Mutating a minibinder against a hemerythrin-like domain

The target is a hemerythrin-like domain-containing protein from Hyphomicrobiales: MNIPLTRLIDGIIATMRADVIPNVTDPYARGQAVGVIDLLNNIAPRVEWAHAPQLRRIEAKRALLDRICDLVPELSPACADLQQPAPAEEPGGLVRRLDAAICDAIALLWPRRHEAHCAEAASLIKVHLHDELTAEMKITRKPLFAEIASGTDGGKNA

The starting binder, 66 residues in three helices: MKSFSDAKKVFSSLSKELDESEDSEDAYFLFFLHSKKILKSPDLSDMILAFVLEQVFKRLLQKKFQ

Co-folded model of the target and the binder:
């Protein structure tokens, strides 16, 4: 998951307030919806993504950036501040800074993938993203949109 | 229902691009760059779209390039 957890919770609250609650006419159901928002407001300052997966992501992304900076020295400015976390930085903050550096690397490498050393660096990035997808999918529940898109719910096109 | 309609549009576009792609690097790079762009958006309604795109596109990538 590459969305900050607090931002995702704030997005859920905004959806409930803007799109759900205004369309709920039953007073009991509306009270329950407000209660959900109140719970989420109190959960948000107390939660973070699981720590161990974040540390593994940090280790993998640092190793990746070291390897691609060796192959393509022009990437070294993108890697400069990634050796240590900032004071009081959460693991998710460092993951986001590493991901921003990877985005910058992709932007530099994309038009140069015809050059062998850039092609190798791009391939290392792709392998890393594939490995992250594989790990994420091991813990991913069946998505409702996939069921809807496939027509497996109670719709006529099921 | 602007956020849900927008998610369907983006999903349809990404699914078409993925179906036409023979190069997994392009698919992984586009997904990664797009998800980072969404994270920078100040609009909180983009959080639902980002979640939808992430879950659906991960499944499509896994299916195609597993």
């Amino acid at each position: 998951m590459n969305i900050p957890l607090t931002r995702l919770i704030d997005g859920i609250i905004a959806t409930m307030r803007a799109d759900v609650i205004p369309n709920v006419t039953d007073p009991y159901a509306r009270g329950q919806a407000v209660g959900v928002i109140d719970l989420l407001n109190n959960i948000a300052p107390r939660v973070e993504w699981a720590h161990a997966p974040q540390l593994r992501r940090i280790e993998a992304k640092r190793a990746l950036l070291d390897r691609i900076c060796d192959l393509v020295p022009e990437l070294s400015p993108a890697c400069a501040d990634l050796q240590q976390p900032a004071p009081a930085e959460e693991p998710g903050g460092l993951v986001r800074r590493l991901d921003a550096a990877i985005c910058d690397a992709i932007a530099l490498l994309w038009p140069r993938r015809h050059e062998a050393h850039c092609a190798e660096a791009a391939s290392l990035i792709k392998v890393h993203l594939h490995d992250e997808l594989t790990a994420e999918m091991k813990i991913t529940r069946k998505p409702l949109f996939a069921e809807i898109a496939s027509g497996t719910d109670g719709g006529k096109n099921a | 229902m602007k956020s849900f309609s927008d998610a369907k549009k983006v999903f349809s576009s990404l699914s078409k691009e993925l179906d036409e792609s023979e190069d997994s690097e392009d698919a992984y790079f586009l997904f990664f760059l797009h998800s980072k762009k969404i994270l920078k958006s100040p609009d909180l309604s983009d959080m639902i779209l980002a979640f939808v795109l992430e879950q659906v596109f991960k499944r499509l990538l896994q299916k195609k390039f597993q």

The site is mostly helical. Binder helix 2 lies along target C103, I106, W110 and L129, a hydrophobic surface flanked by target D99 and R113. Helix 3 reaches the target's N-terminal region and its stretch from L133 to F145. All structures here are computed, as is every verdict on binding; nothing is measured. Each variant mutates the reference, the best binder so far, and is compared with it.

Grafting P42A/L44P onto the starting binder improves its predicted grip on the target. In the loop before helix 3, P42 only grazes target R7, while A42 makes a backbone hydrogen bond to it and binder S41 loses one. P44 trades leucine's packing on target D10 for light contact with D10, G11 and A14. Proline often suits the start of a helix, so moving it may settle this turn, though neither mutation is tested alone. This becomes the reference.

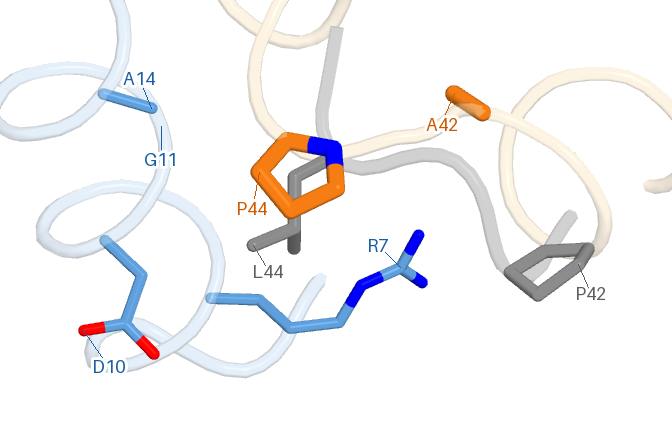
P42A/L44P near target R7, D10, G11 and A14, with old side chains gray, new ones orange and target residues blue. Dashes in these pictures mark polar contacts in a single prediction; the text counts only contacts that most of the models share.

In the presence of A7G/E25Y, predicted binding appears greatly diminished, and no reliable pose emerges. Binder E25, in helix 2, forms a salt bridge with target R113 that tyrosine cannot make. Binder A7 has no steady target contact, but glycine could destabilize helix 1. Either or both may be responsible.

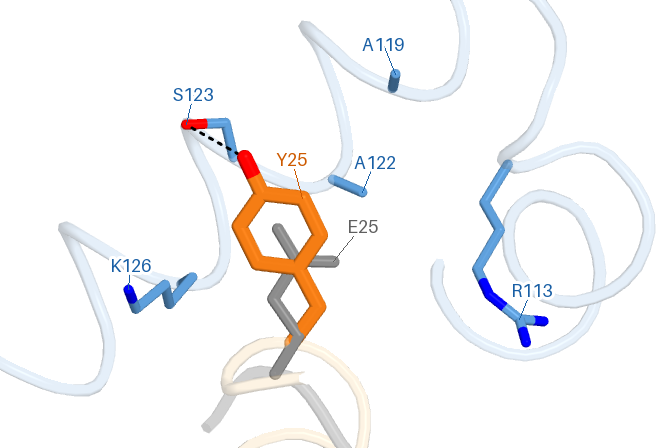
E25Y beside target R113, A122, S123 and K126.

Consider F29L. Relative to the reference, predicted affinity is sharply lowered, and the binder cannot be placed with confidence. F29 sits in helix 2 against target I106, W110, A122, I125, K126 and L129. Leucine is also hydrophobic, but presumably lacks the size and flat face to fill this pocket.

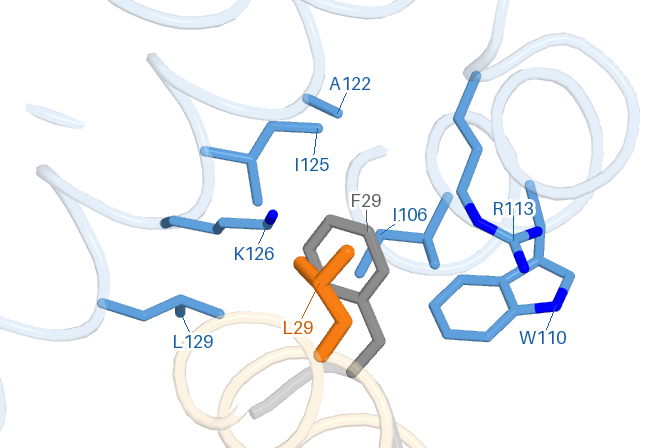
F29L among target I106, W110, A122, I125, K126 and L129.

When L49F is introduced, the modelled complex is essentially no different. Neither side chain at this helix 3 position holds a contact with the target, so the ring adds nothing to the interface. The reference stays.

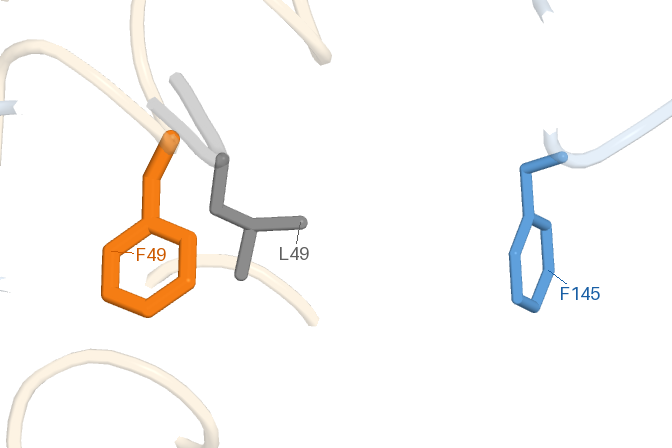
L49F shown with target F145.

L33W/Q55D, applied to the reference, yields a predicted looser binder. L33 in helix 2 packs against target C103 and W110, whereas W33 only brushes C103 and I106, and binder L30 loses W110. The indole may be too bulky to seat here. In helix 3, Q55 lightly touches target E136, M137, T140 and P143; D55 rests on P143, and binder R59 loses its hydrogen bond to the target T140 backbone. The cost cannot be assigned to one mutation.

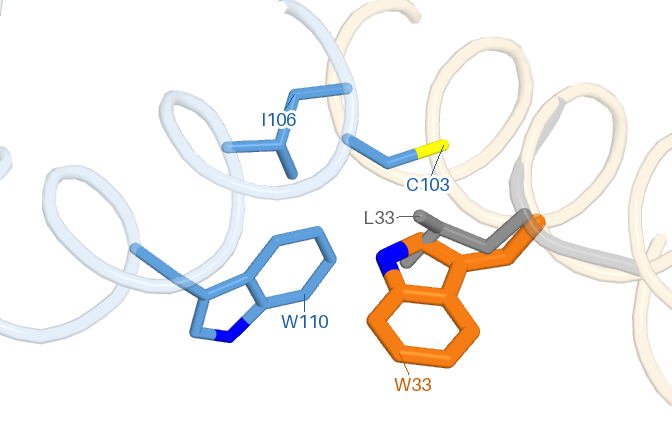
L33W beside target C103, I106 and W110.

It would seem that F4W leaves predicted affinity about where it was. F4 in helix 1 touches target F145, and W4 has no lasting contact, which suggests that this interaction is dispensable. F4 is retained.

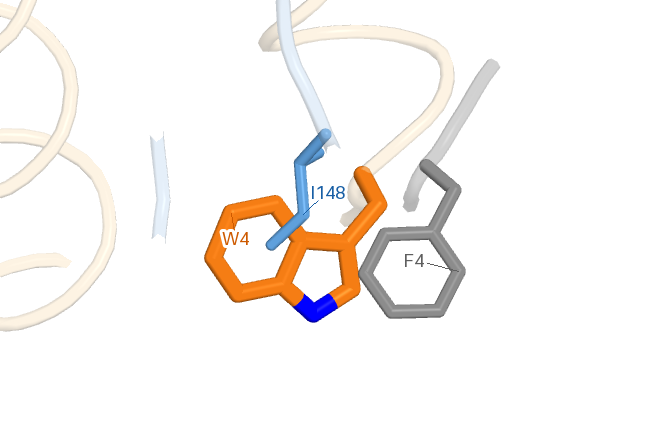
F4W with target I148, the old binder superposed on the new pose.

Grafting Y28A onto the reference greatly loosens its predicted grip, leaving no trustworthy pose. Y28 in helix 2 lies against target K126, L129, H130 and L133 and hydrogen-bonds to H130. Alanine removes both ring and hydroxyl, so the tyrosine looks like an anchor, although packing and hydrogen bonding are not separated here.

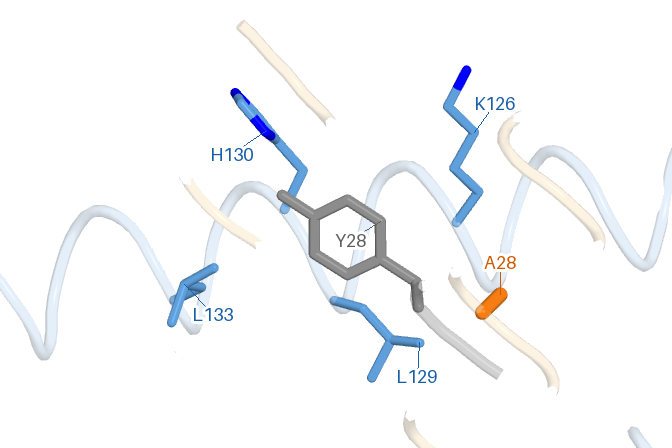
Y28A facing target K126, L129, H130 and L133.

In the presence of F51L, predicted binding appears unaffected. F51 in helix 3 rests on target M1, and L51 rests on target I3 instead. One hydrophobic contact seems to substitute for another, and the reference is unchanged.

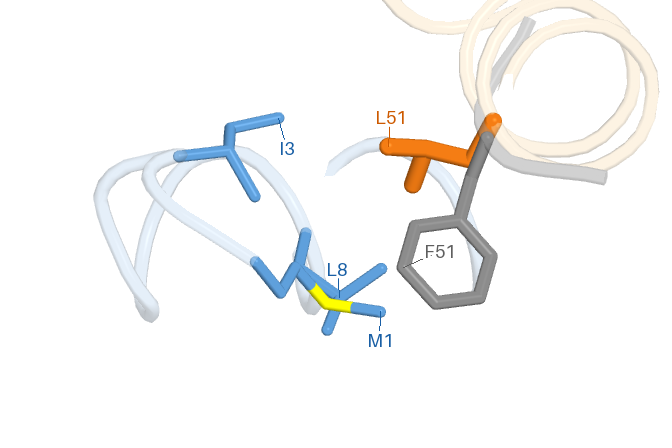
F51L near target M1, I3 and L8.

Consider S24Y/M47W. Predicted affinity falls far below the reference, with no dependable pose. Binder S24 in helix 2 only skims target K126, while M47 in helix 3 fits against target I3, L8 and G11. A rigid indole may not fit where flexible methionine does, but tyrosine also adds bulk and could contribute.

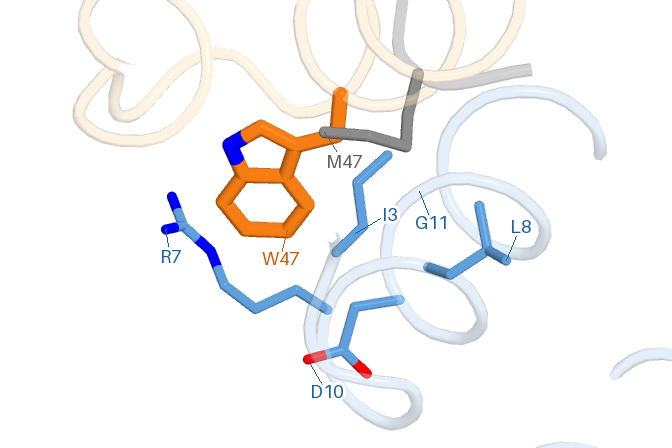
M47W against target I3, R7, L8, D10 and G11.

When L39E/L60R is introduced, the modelled complex is tighter. Late in helix 2, E39 keeps leucine's packing on target I3 and backbone hydrogen bond to R7, and adds target M1. Position 60 in helix 3 has no steady target contact before or after. Elsewhere, binder F4 loses target F145, binder I48 loses target G11, and binder K36 nears the like-charged target R57. These mixed changes do not clearly explain the gain; charged residues may simply suit exposed positions better than leucines. Both mutations enter the reference.

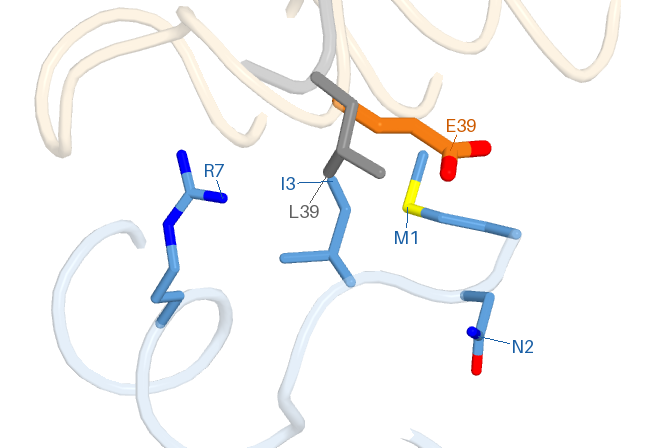
L39E beside target M1, N2, I3 and R7.

K58R, applied to this binder, yields a predicted near equivalent of the reference. Both helix 3 side chains lie along target L133, E136 and M137. Arginine gives up the salt bridge to E136 but reaches target M1, while binder Q62 picks up L133. The changes may cancel, and K58 stays.

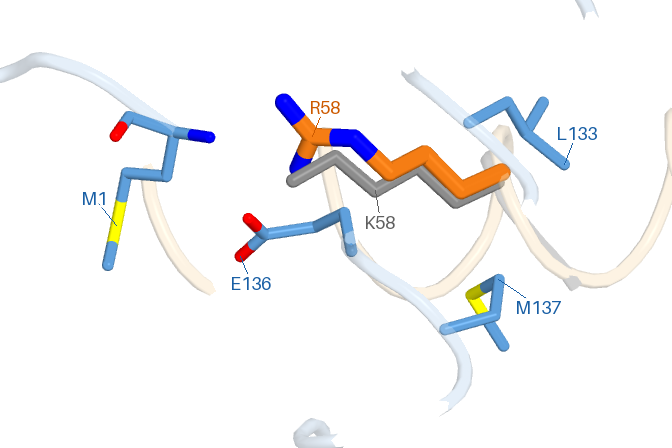
K58R among target M1, L133, E136 and M137.

It would seem that E54V leaves computed affinity much as it was. Glutamate and valine both touch target M1 from helix 3, so the charge appears unimportant. The mutation is not kept.

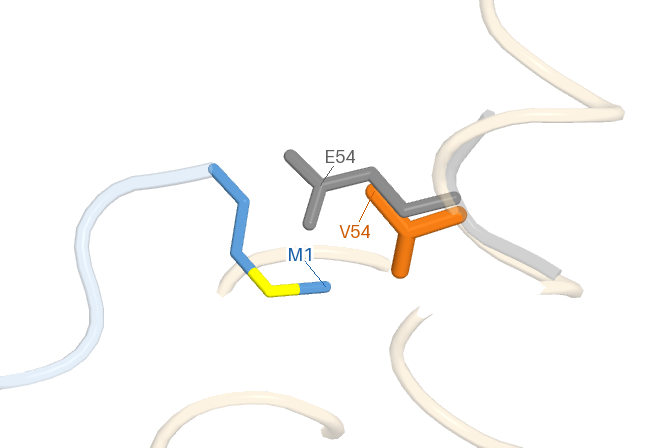
E54V next to target M1.

Grafting A42F onto the reference leaves its predicted grip about the same. The loop residue exchanges a backbone hydrogen bond to target R7 for packing against it, apparently an even trade. A42 remains.

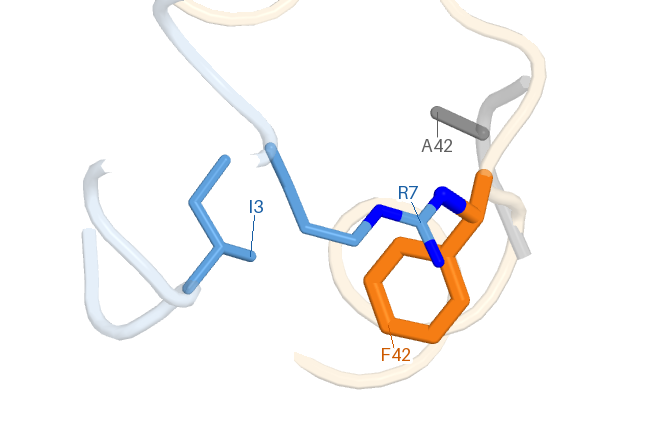
A42F near target I3 and R7.

In the presence of F11Y, predicted binding appears enhanced. Neither residue in helix 1 steadily contacts the target, and the only contact gained is binder I48 returning to target G11. The hydroxyl may act through the binder's own fold, but the contacts do not establish a cause. Y11 joins the reference.

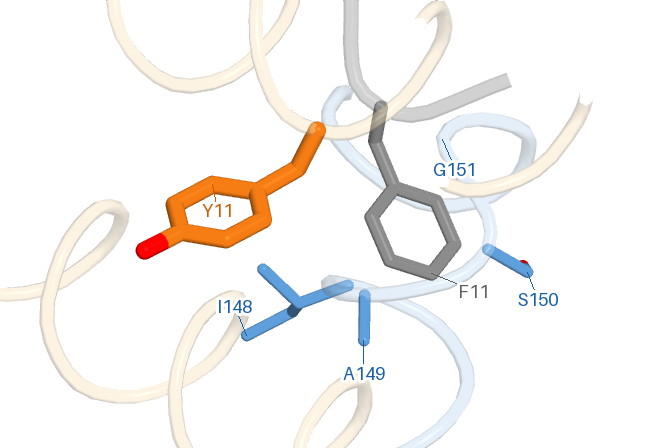
F11Y shown with target I148, A149, S150 and G151.

Consider F32H. Predicted affinity is neither appreciably raised nor lowered. Histidine preserves this helix 2 position's packing on target D99, I102, C103, I106 and L129 and adds a hydrogen bond to the D99 backbone. Meanwhile, binder F29 loses target L129 and binder I48 loses target G11. A polar ring seems acceptable without being an advantage, so F32 stays.

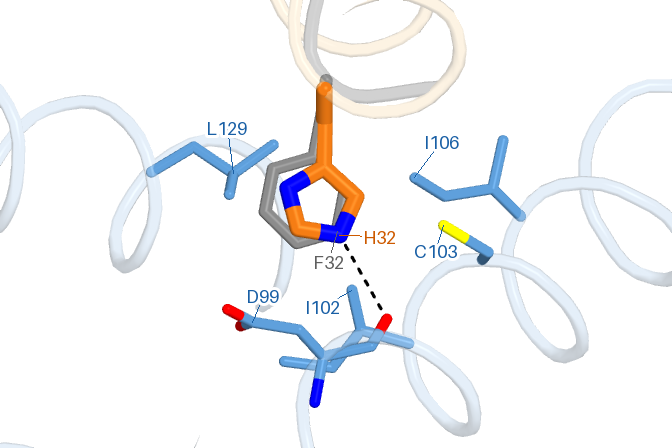
F32H among target D99, I102, C103, I106 and L129.

When L53F is introduced, the modelled complex is weaker. L53 in helix 3 touches target A149, and F53 holds no target contact. Binder M47 loses target R7 and binder L61 loses target L133, although binder F4 regains target F145. Losses at both ends of helix 3 suggest that the larger ring shifts it.

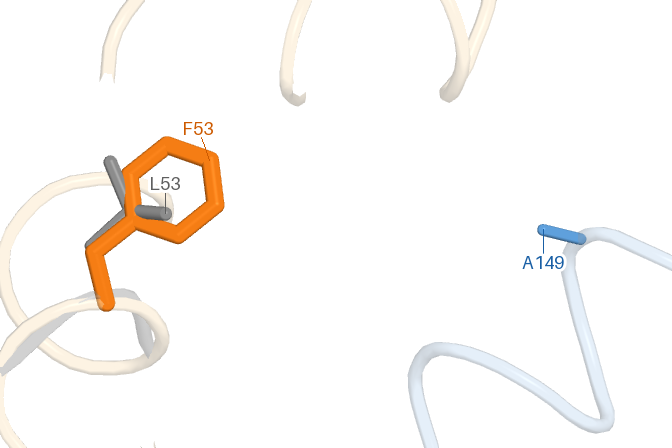
L53F near target A149.

Q62W, applied to the reference, yields a predicted tighter binder. Near the end of helix 3, glutamine packs only on target M137. Tryptophan covers target L133, T134 and M137 and hydrogen-bonds to T134, although binder F29 loses target L129. The indole probably suits this patch by pairing a broad nonpolar face with a hydrogen-bond donor. W62 is kept.

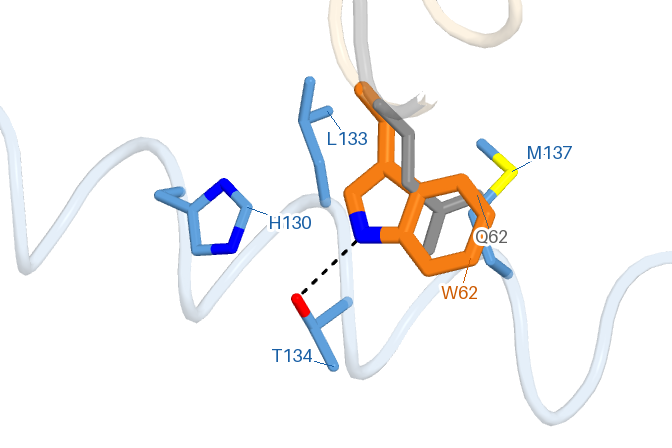
Q62W beside target H130, L133, T134 and M137.

The best design carries F11Y/L39E/P42A/L44P/L60R/Q62W. It is predicted to bind far better than the start, with a confidently modelled interface: MKSFSDAKKVYSSLSKELDESEDSEDAYFLFFLHSKKIEKSADPSDMILAFVLEQVFKRRLWKKFQ

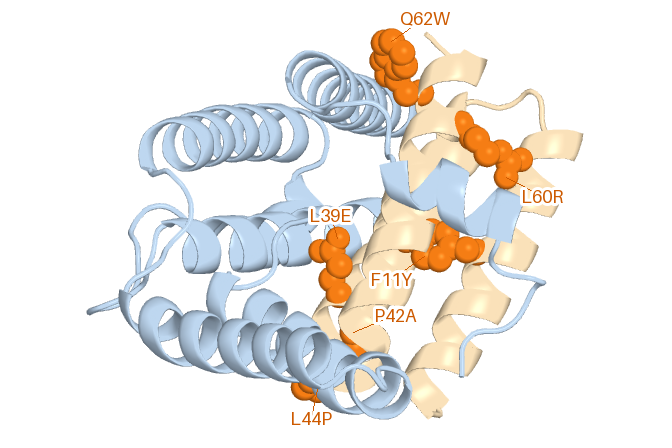
The final complex, with the target pale blue, the binder pale orange and side chains that differ from the start as orange spheres.

Against this target, the predictions favor an aromatic core on binder helix 2: tyrosine at 28 beside target H130, and phenylalanine at 29 against target I106, W110 and I125. Position 32 accepts phenylalanine or histidine. Around this core, the best model keeps leucines at binder 30 and 33, acidic residues at 23, 25 and 26 paired with target R113, and lysine at 36 paired with target D99.

On helix 3, they favor tryptophan at 62 over target L133, T134 and M137, and leucine over phenylalanine at 53, while 51, 54 and 58 tolerate the substitutions tried. They also favor binder Y11, A42 with P44, and E39 with R60, for less certain reasons. The clearest thing to avoid is shrinking binder Y28 or F29. Replacing the acid at 25 or putting tryptophan at 33 or 47 also looks risky, though each is tested only alongside another mutation.